Designing a minibinder against a major tropism determinant domain

A tyrosine on one of the target's strands, with a proline and a leucine from its loops nearby, marks the site explored here. The target is the major tropism determinant N-terminal domain-containing protein, and the binder is a helical minibinder of 76 residues. All structures and outcomes below are predictions, and none has been checked by experiment.

Target sequence: MAQIIQHRRDTKANWEQYDPVLAAGEVAVQTDTYQIKVGDGVKKWSELPFVSFGLLDNPEGYFETLSITGVVYDANNMPTEITFSNGSKALYTYDAATGLLTETDYTKEDGTTVFYKVQYTYDTNNLLTSVTRSYV

Starting binder: SEKEEELRLYKEFLKTLEIFYALAADKREKYMEEYKESGDEESLKQAKQQEKQMEMLEKQIKQLKKLIEKVEKELQ

Structure prediction before any mutation:
Amino acid sequence: MAQIIQHRRDTKANWEQYDPVLAAGEVAVQTDTYQIKVGDGVKKWSELPFVSFGLLDNPEGYFETLSITGVVYDANNMPTEITFSNGSKALYTYDAATGLLTETDYTKEDGTTVFYKVQYTYDTNNLLTSVTRSYV
Amino acid sequence: SEKEEELRLYKEFLKTLEIFYALAADKREKYMEEYKESGDEESLKQAKQQEKQMEMLEKQIKQLKKLIEKVEKELQ
């Protein structure tokens, strides 16, 4: 007989209403959005961030769900940095000769630790030939 | 599959280019408003630079959309 082990779980509304302190390492599931928080034994549920799935199969899809809070540009007015609402960043690298985007680096919520990269290659006519991804 | 992952990565690149286009369009709008209000010729110059970038991005977006369509047909 298979056993089902369920983490502590509730709707957003109930989590907000009760707003409990989560024990250190306690996993709390928000069932109506499928989001997770992990307790530190000190902060209330409302004071904890949602877990960021930086090792998910589609990290760039996750970043699309976030709001953009800042943009930095180079001297050619091309974006070099986008900051997301959770503190993560996308960092953009361009080929100096062609001006084409060659790499996007995504950071963790600290805004500095790169964990995921997307790389773009082009032929001699500047036509895209590949897009590849890697985890750092 | 490898073709399905390739298609997904192309579509994500398209979204990045569309974000860049939208950012350039917003900057162009702001520079044109500054020029309209003050007559600052540097603001007009900056707006024209944004227009040039928008044209380049539009070409890249068009090429990428064609590539996406090609890969989608290969998956049929």

Each design mutates the best binder so far, called the incumbent, and is compared with it. Mutated residues always belong to the binder, and the residues they contact belong to the target.

1. K27, in the binder's first helix, rests against Y73 and hydrogen-bonds to N77, while L64, in the second, grazes L128. What does K27->W + L64->W do? Result: The modelled interface deteriorates sharply, and no reliable binding pose emerges. The bulky rings may be hard to accommodate, though either could be responsible.

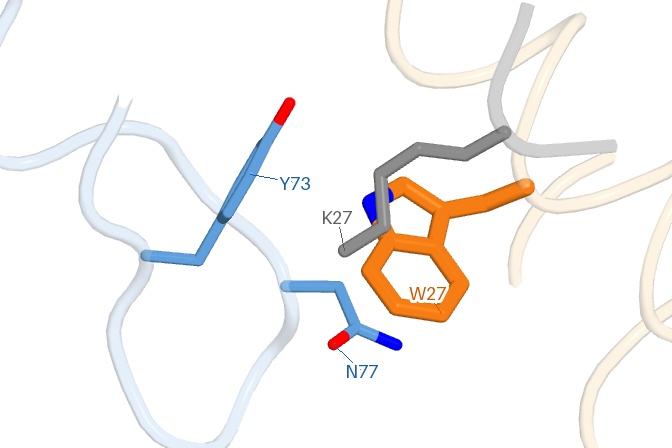
K27->W beside target Y73 and N77, with the old side chain gray, the new one orange and the target's residues blue. The close-ups each come from a single predicted structure, whose polar contacts are dashed; the text follows the consensus of the predictions, so the two can differ.

2. L9 lies across V131, T132 and R133, and Q60 only brushes L100. How does L9->N + Q60->W fare? Result: The modelled interface is essentially unchanged, so the starting design stays. N9 keeps contact with V131 and hydrogen-bonds to its backbone, and W60 leans on L100. Such gains may offset losses, including the hydrogen bonds from binder K27 and Q46 to N77.

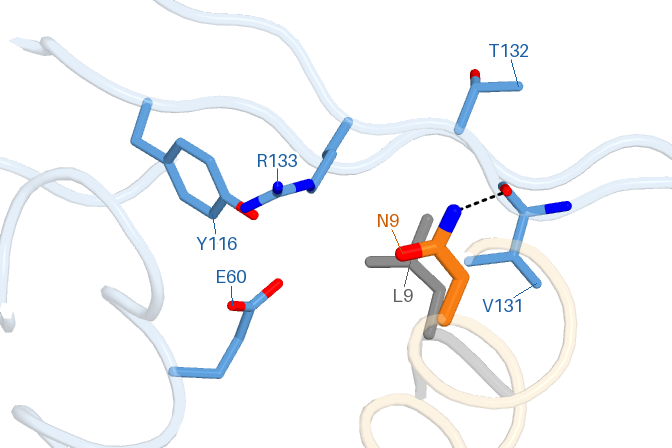
L9->N with target V131, T132 and R133.

3. Y10 covers L128 and V131, while E12 touches E60 and sits near the similarly charged E64. What follows from Y10->D + E12->R? Result: The modelled interface deteriorates. R12 forms a salt bridge with E64, but binder R8 loses its own with E60, and D10 hardly reaches L128 or V131. Replacing an aromatic cover with a short acid probably costs more than the new charge pair returns.

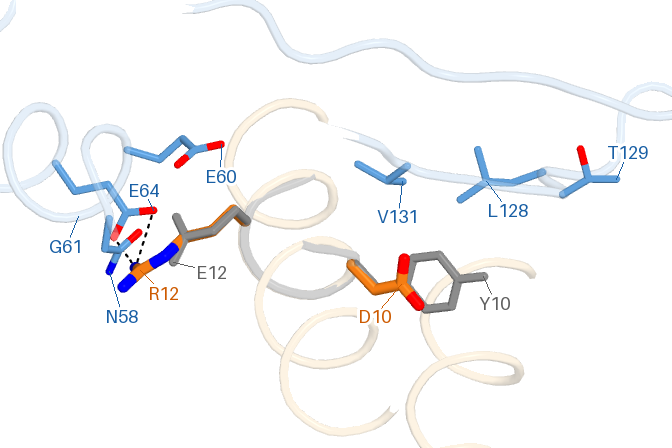
Y10->D + E12->R with target E60, E64, L128 and V131.

4. L9 spans V131 to R133, and K27 meets Y73 and N77. What happens with L9->I + K27->N? Result: This design's modelled interface deteriorates. I9 loses T132, and N27 hydrogen-bonds to Y73 but gives up the packing there and the bond to N77. Design 2 lost T132 without net harm, so the shortened residue 27 is a plausible cause.

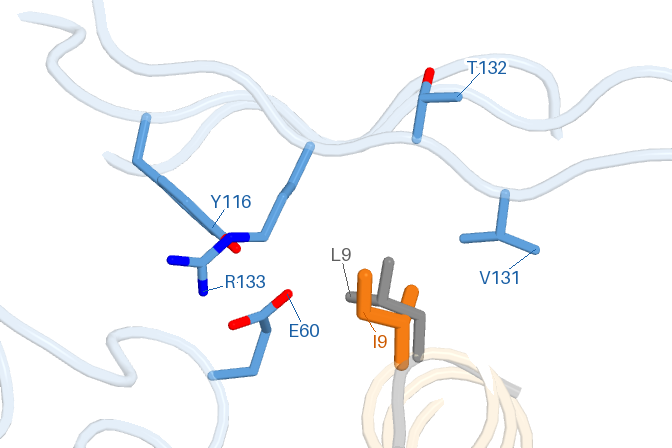
L9->I with target V131, T132 and R133.

5. E5 makes a salt bridge with R133, and F20 nestles against P79, Y92 and Y94. Where does E5->A + F20->K lead? Result: The deterioration is severe, and the model cannot place the binder with confidence. Removing a charge pair and putting lysine into a largely nonpolar patch could both contribute.

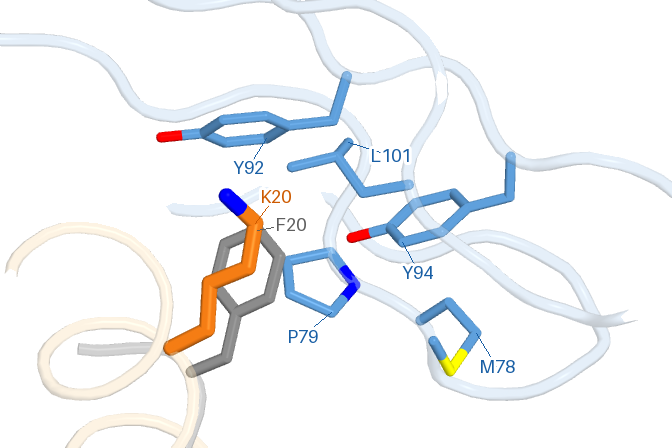
F20->K with target P79, Y92 and Y94.

6. R8 packs against and hydrogen-bonds to N58 and pairs with E60, but lies near the positive R133. T16 barely reaches Y92 and L101. What comes of R8->M + T16->L? Result: The modelled interface improves, and this design becomes the incumbent. M8 still touches N58, binder E12 gains a hydrogen bond to it, and L16 settles against Y92. Less repulsion and fuller nonpolar packing may outweigh the lost salt bridge, though the credit cannot be divided.

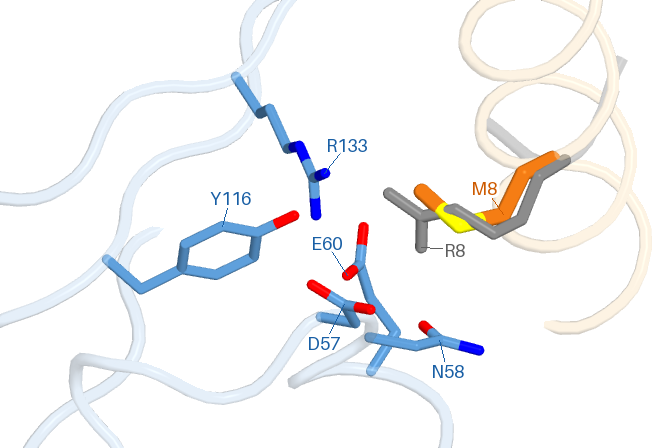
R8->M with target N58, E60 and R133.

7. E5 pairs with R133, and E12 now hydrogen-bonds to N58 beside E60 and E64. How does E5->R + E12->D compare? Result: The modelled interface deteriorates. R5 finds a salt bridge with D57 but puts positive charge next to R133. D12 loses the bond to N58 and remains near both glutamates. Turning attraction to R133 into repulsion is a likely cost.

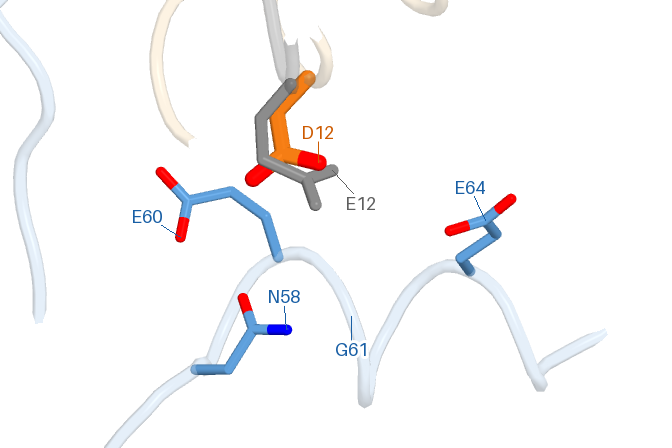
E12->D with target N58, E60 and E64.

8. E5 has its salt bridge to R133, and F20 sits on P79 and Y92. What is the effect of E5->Q + F20->Y? Result: The modelled interface deteriorates greatly, leaving no dependable pose. Both mutations look conservative, yet one removes a charge and the other adds a hydroxyl that may not fit the patch.

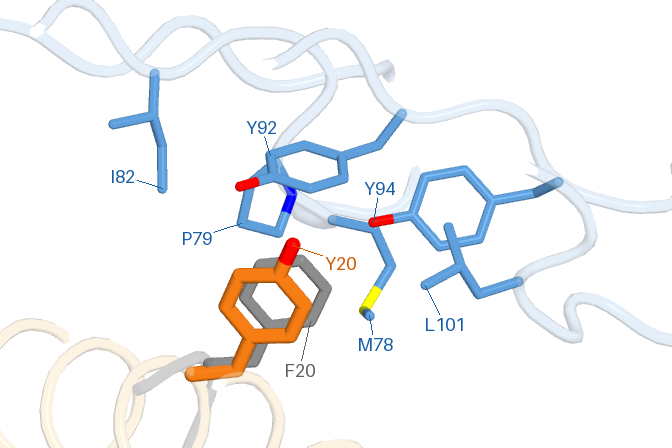
F20->Y, overlaid on the incumbent's pose, with target P79, Y92 and Y94.

9. L9 contacts V131, T132 and R133, whereas L64 just skims L128. What does L9->Q + L64->A bring? Result: Deterioration of the modelled interface. Q9 keeps V131 and R133, and A64 has no lasting target contact. Binder M8 and E12 let go of N58, and binder F13 leaves L101, suggesting that the first helix sits less snugly.

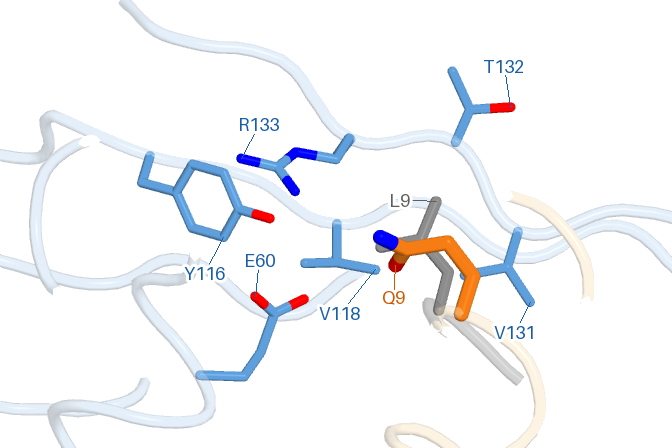
L9->Q with target V131, T132 and R133.

10. E12 bonds to N58 and touches E60, and L16 rests on Y92. How does the target take E12->K + L16->M? Result: The modelled interface deteriorates markedly. Yet K12 keeps the N58 bond and pairs with E60, and M16 reaches both Y92 and L101. K12 does approach the positive R133, and binder M8 loses N58, but the contacts do not account for so large a drop.

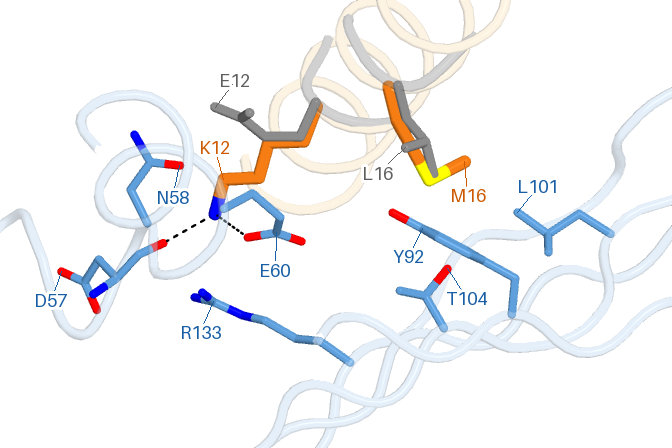
E12->K + L16->M with target N58, E60, Y92, L101 and R133.

11. F20 lies on P79 and Y92, and K27 on Y73, with a bond to N77. What about F20->G + K27->D? Result: The modelled interface deteriorates steeply, and the binder's placement becomes uncertain. Glycine removes the ring and tends to destabilize helices, while aspartate lacks lysine's reach. Either may matter.

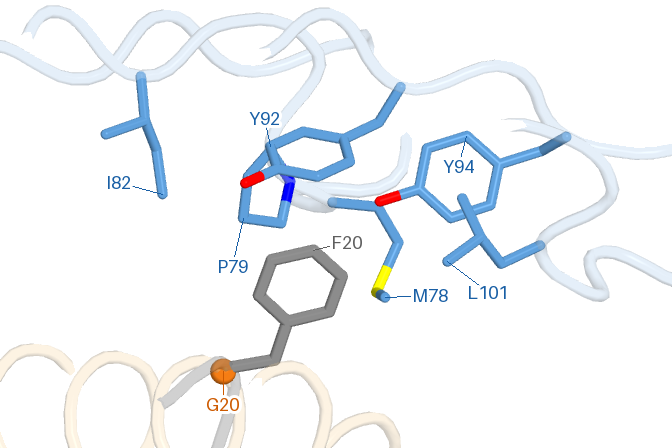
F20->G, overlaid on the incumbent's pose, with target P79 and Y92.

12. Y10 covers L128 and V131, and F13 fits among L101, Y120 and L128. What does Y10->L + F13->S change? Result: The modelled interface deteriorates. L10 retains only V131, and S13 scarcely meets Y120 and V131. New backbone hydrogen bonds from binder Q60 and Q63 apparently cannot replace the aromatic packing.

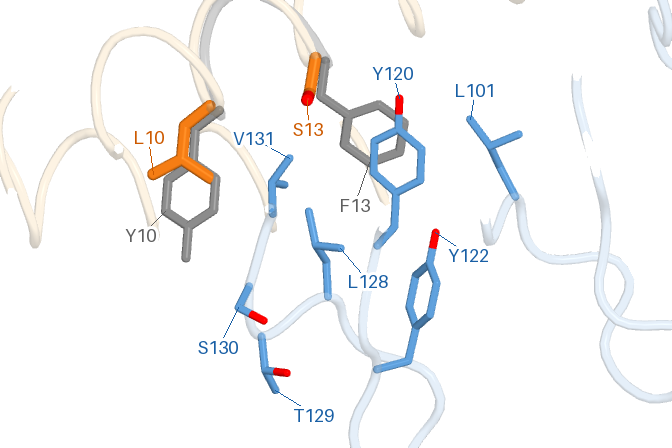
Y10->L + F13->S with target L101, Y120, L128 and V131.

13. E5 pairs with R133, and E12 contacts N58 and E60. How does E5->K + E12->I turn out? Result: A large deterioration appears in the modelled interface. K5 makes no persistent contact, and I12 touches E60 but cannot hydrogen-bond to N58 through its side chain. Every replacement of E5 so far accompanies a loss, which suggests its acid matters, although it never changes alone.

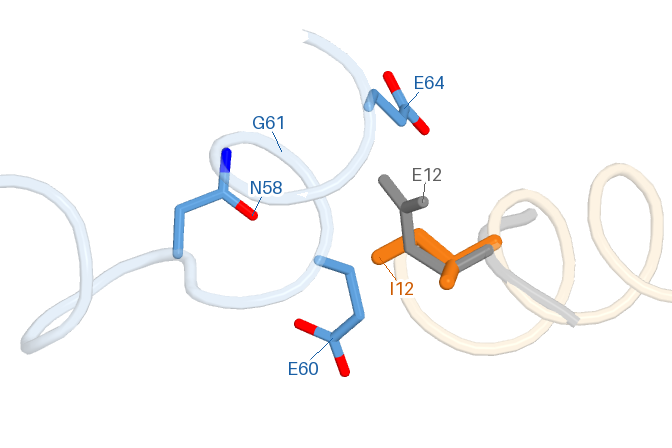
E12->I with target N58, E60 and E64.

14. F13 packs against L101, Y120 and L128, and K15 forms a salt bridge with E64. What follows F13->D + K15->A? Result: The modelled interface deteriorates badly, with no trustworthy pose. Burying an acid among nonpolar side chains is probably costly, and the charge pair with E64 goes too.

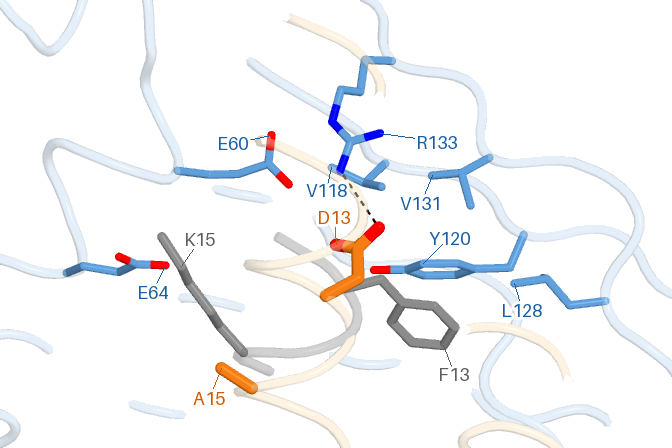
F13->D + K15->A with target E64, Y120 and L128.

15. E12 bonds to N58 and touches E60, while L16 leans on Y92. What happens under E12->D + L16->V? Result: The modelled interface holds about level, and the incumbent stays. D12 loses the N58 bond and V16 makes only glancing contacts, but new packing by binder K15, I19 and F20 may compensate. That D12 is tolerated here points toward E5->R as the trouble in design 7.

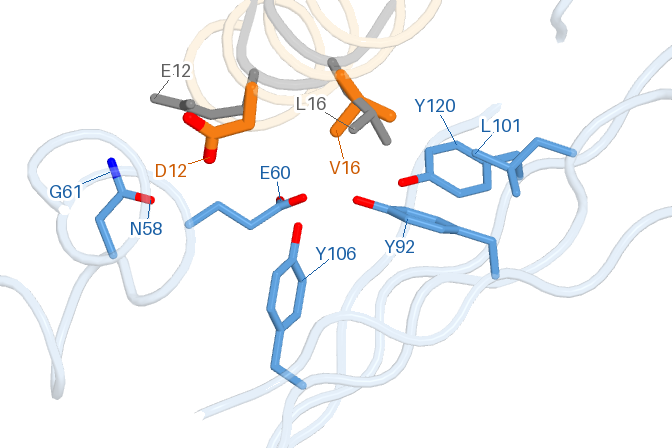
E12->D + L16->V with target N58, E60, Y92 and L101.

16. E12 bonds to N58 but carries negative charge near E60 and E64. Q63, in the second helix, touches L127. How does E12->N + Q63->H perform? Result: The modelled interface improves, and both mutations are carried forward. N12 hydrogen-bonds to N58 and E60, while H63 packs against L127 and L128 and bonds to the L128 backbone. A neutral amide plausibly suits the acidic patch, though the histidine may contribute as much.

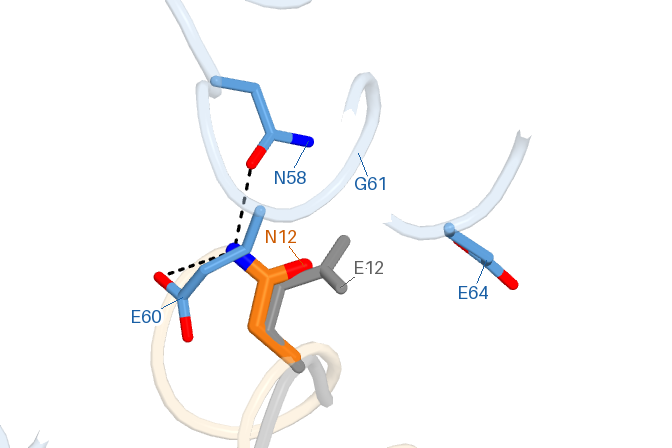
E12->N with target N58, E60 and E64.

17. In the second helix, Q50 grazes N77 and Q53 rests on M78. What does Q50->E + Q53->N do? Result: The modelled interface improves, giving a new incumbent. E50 packs against and hydrogen-bonds to N77, and N53 keeps M78 while bonding to the N76 backbone. Binder K27 and Q49 also gain backbone bonds to this loop, so a richer polar network is the likely reason.

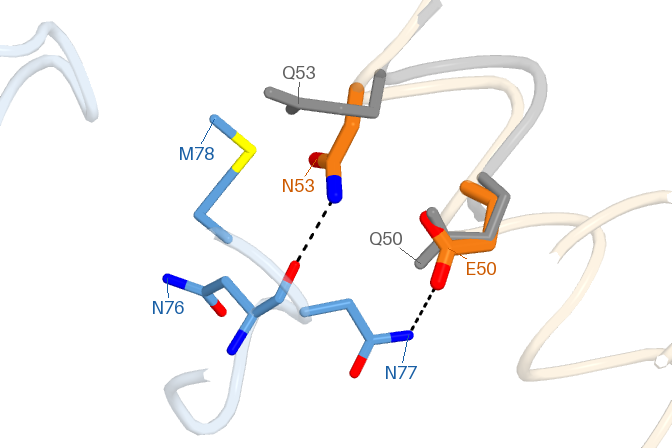
Q50->E + Q53->N with target N76, N77 and M78.

18. K27 meets Y73 and the N77 backbone, and H63 meets L127 and L128. What comes of K27->I + H63->W? Result: Little changes in the modelled interface, and the incumbent remains. I27 keeps Y73 but not the hydrogen bond, W63 reproduces the histidine's contacts, and binder N12 loses its bond to E60. The larger ring seems to add little.

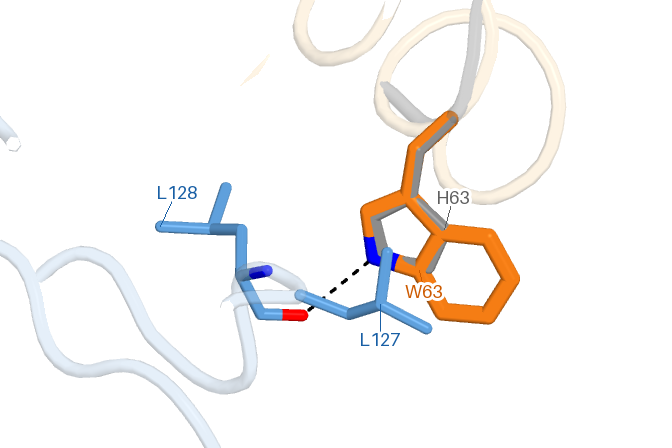
H63->W with target L127 and L128.

19. K27 contacts Y73 and N77, and Q60 now packs against L100. How does K27->Q + Q60->W compare? Result: The modelled interface stays much the same, so neither mutation is kept. Q27 holds Y73 without the N77 bond, and W60 still rests on L100. As with I27, staying packed against Y73 may be enough.

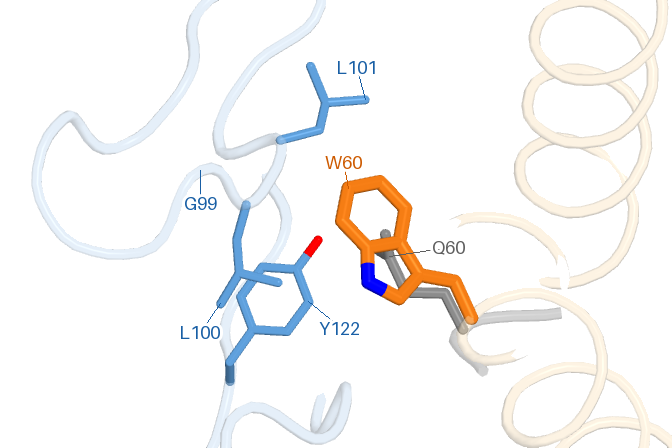
Q60->W with target L100 and L101.

The best binder overall is design 17, which carries R8->M + E12->N + T16->L + Q50->E + Q53->N + Q63->H. Its modelled interface is confidently predicted and far better than the starting one.

Final binder: SEKEEELMLYKNFLKLLEIFYALAADKREKYMEEYKESGDEESLKQAKQEEKNMEMLEKQIKHLKKLIEKVEKELQ

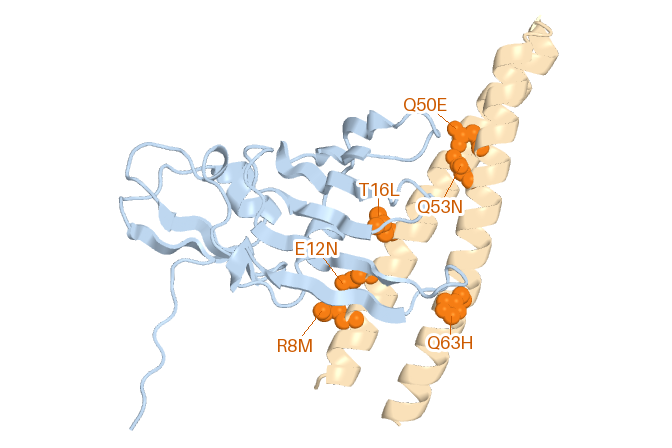
The final complex, with the target pale blue, the binder pale orange and side chains that differ from the start as orange spheres.

What does this target want? The predictions favor a nonpolar face on the binder's first helix: L9 and Y10 over the target's V131, F13 among L101, Y120 and L128, L16 against Y92, and F20 on P79 and Y92. Around that face they favor binder E5 opposite target R133, K15 opposite E64, and neutral M8 and N12 beside N58. From the second helix, they favor hydrogen-bonding side chains at 50 and 53 for the target's N76 to M78 loop, and a ring at 63 against L127 and L128. Binder position 27 accepts lysine, isoleucine or glutamine against Y73, and position 60 accepts glutamine or tryptophan.

The predictions argue against removing or reversing the charge at binder position 5, placing a positive residue at 12, and replacing the rings at 10, 13 or 20, even with tyrosine at 20. Because every mutation comes paired with another, each preference for a single position remains an inference.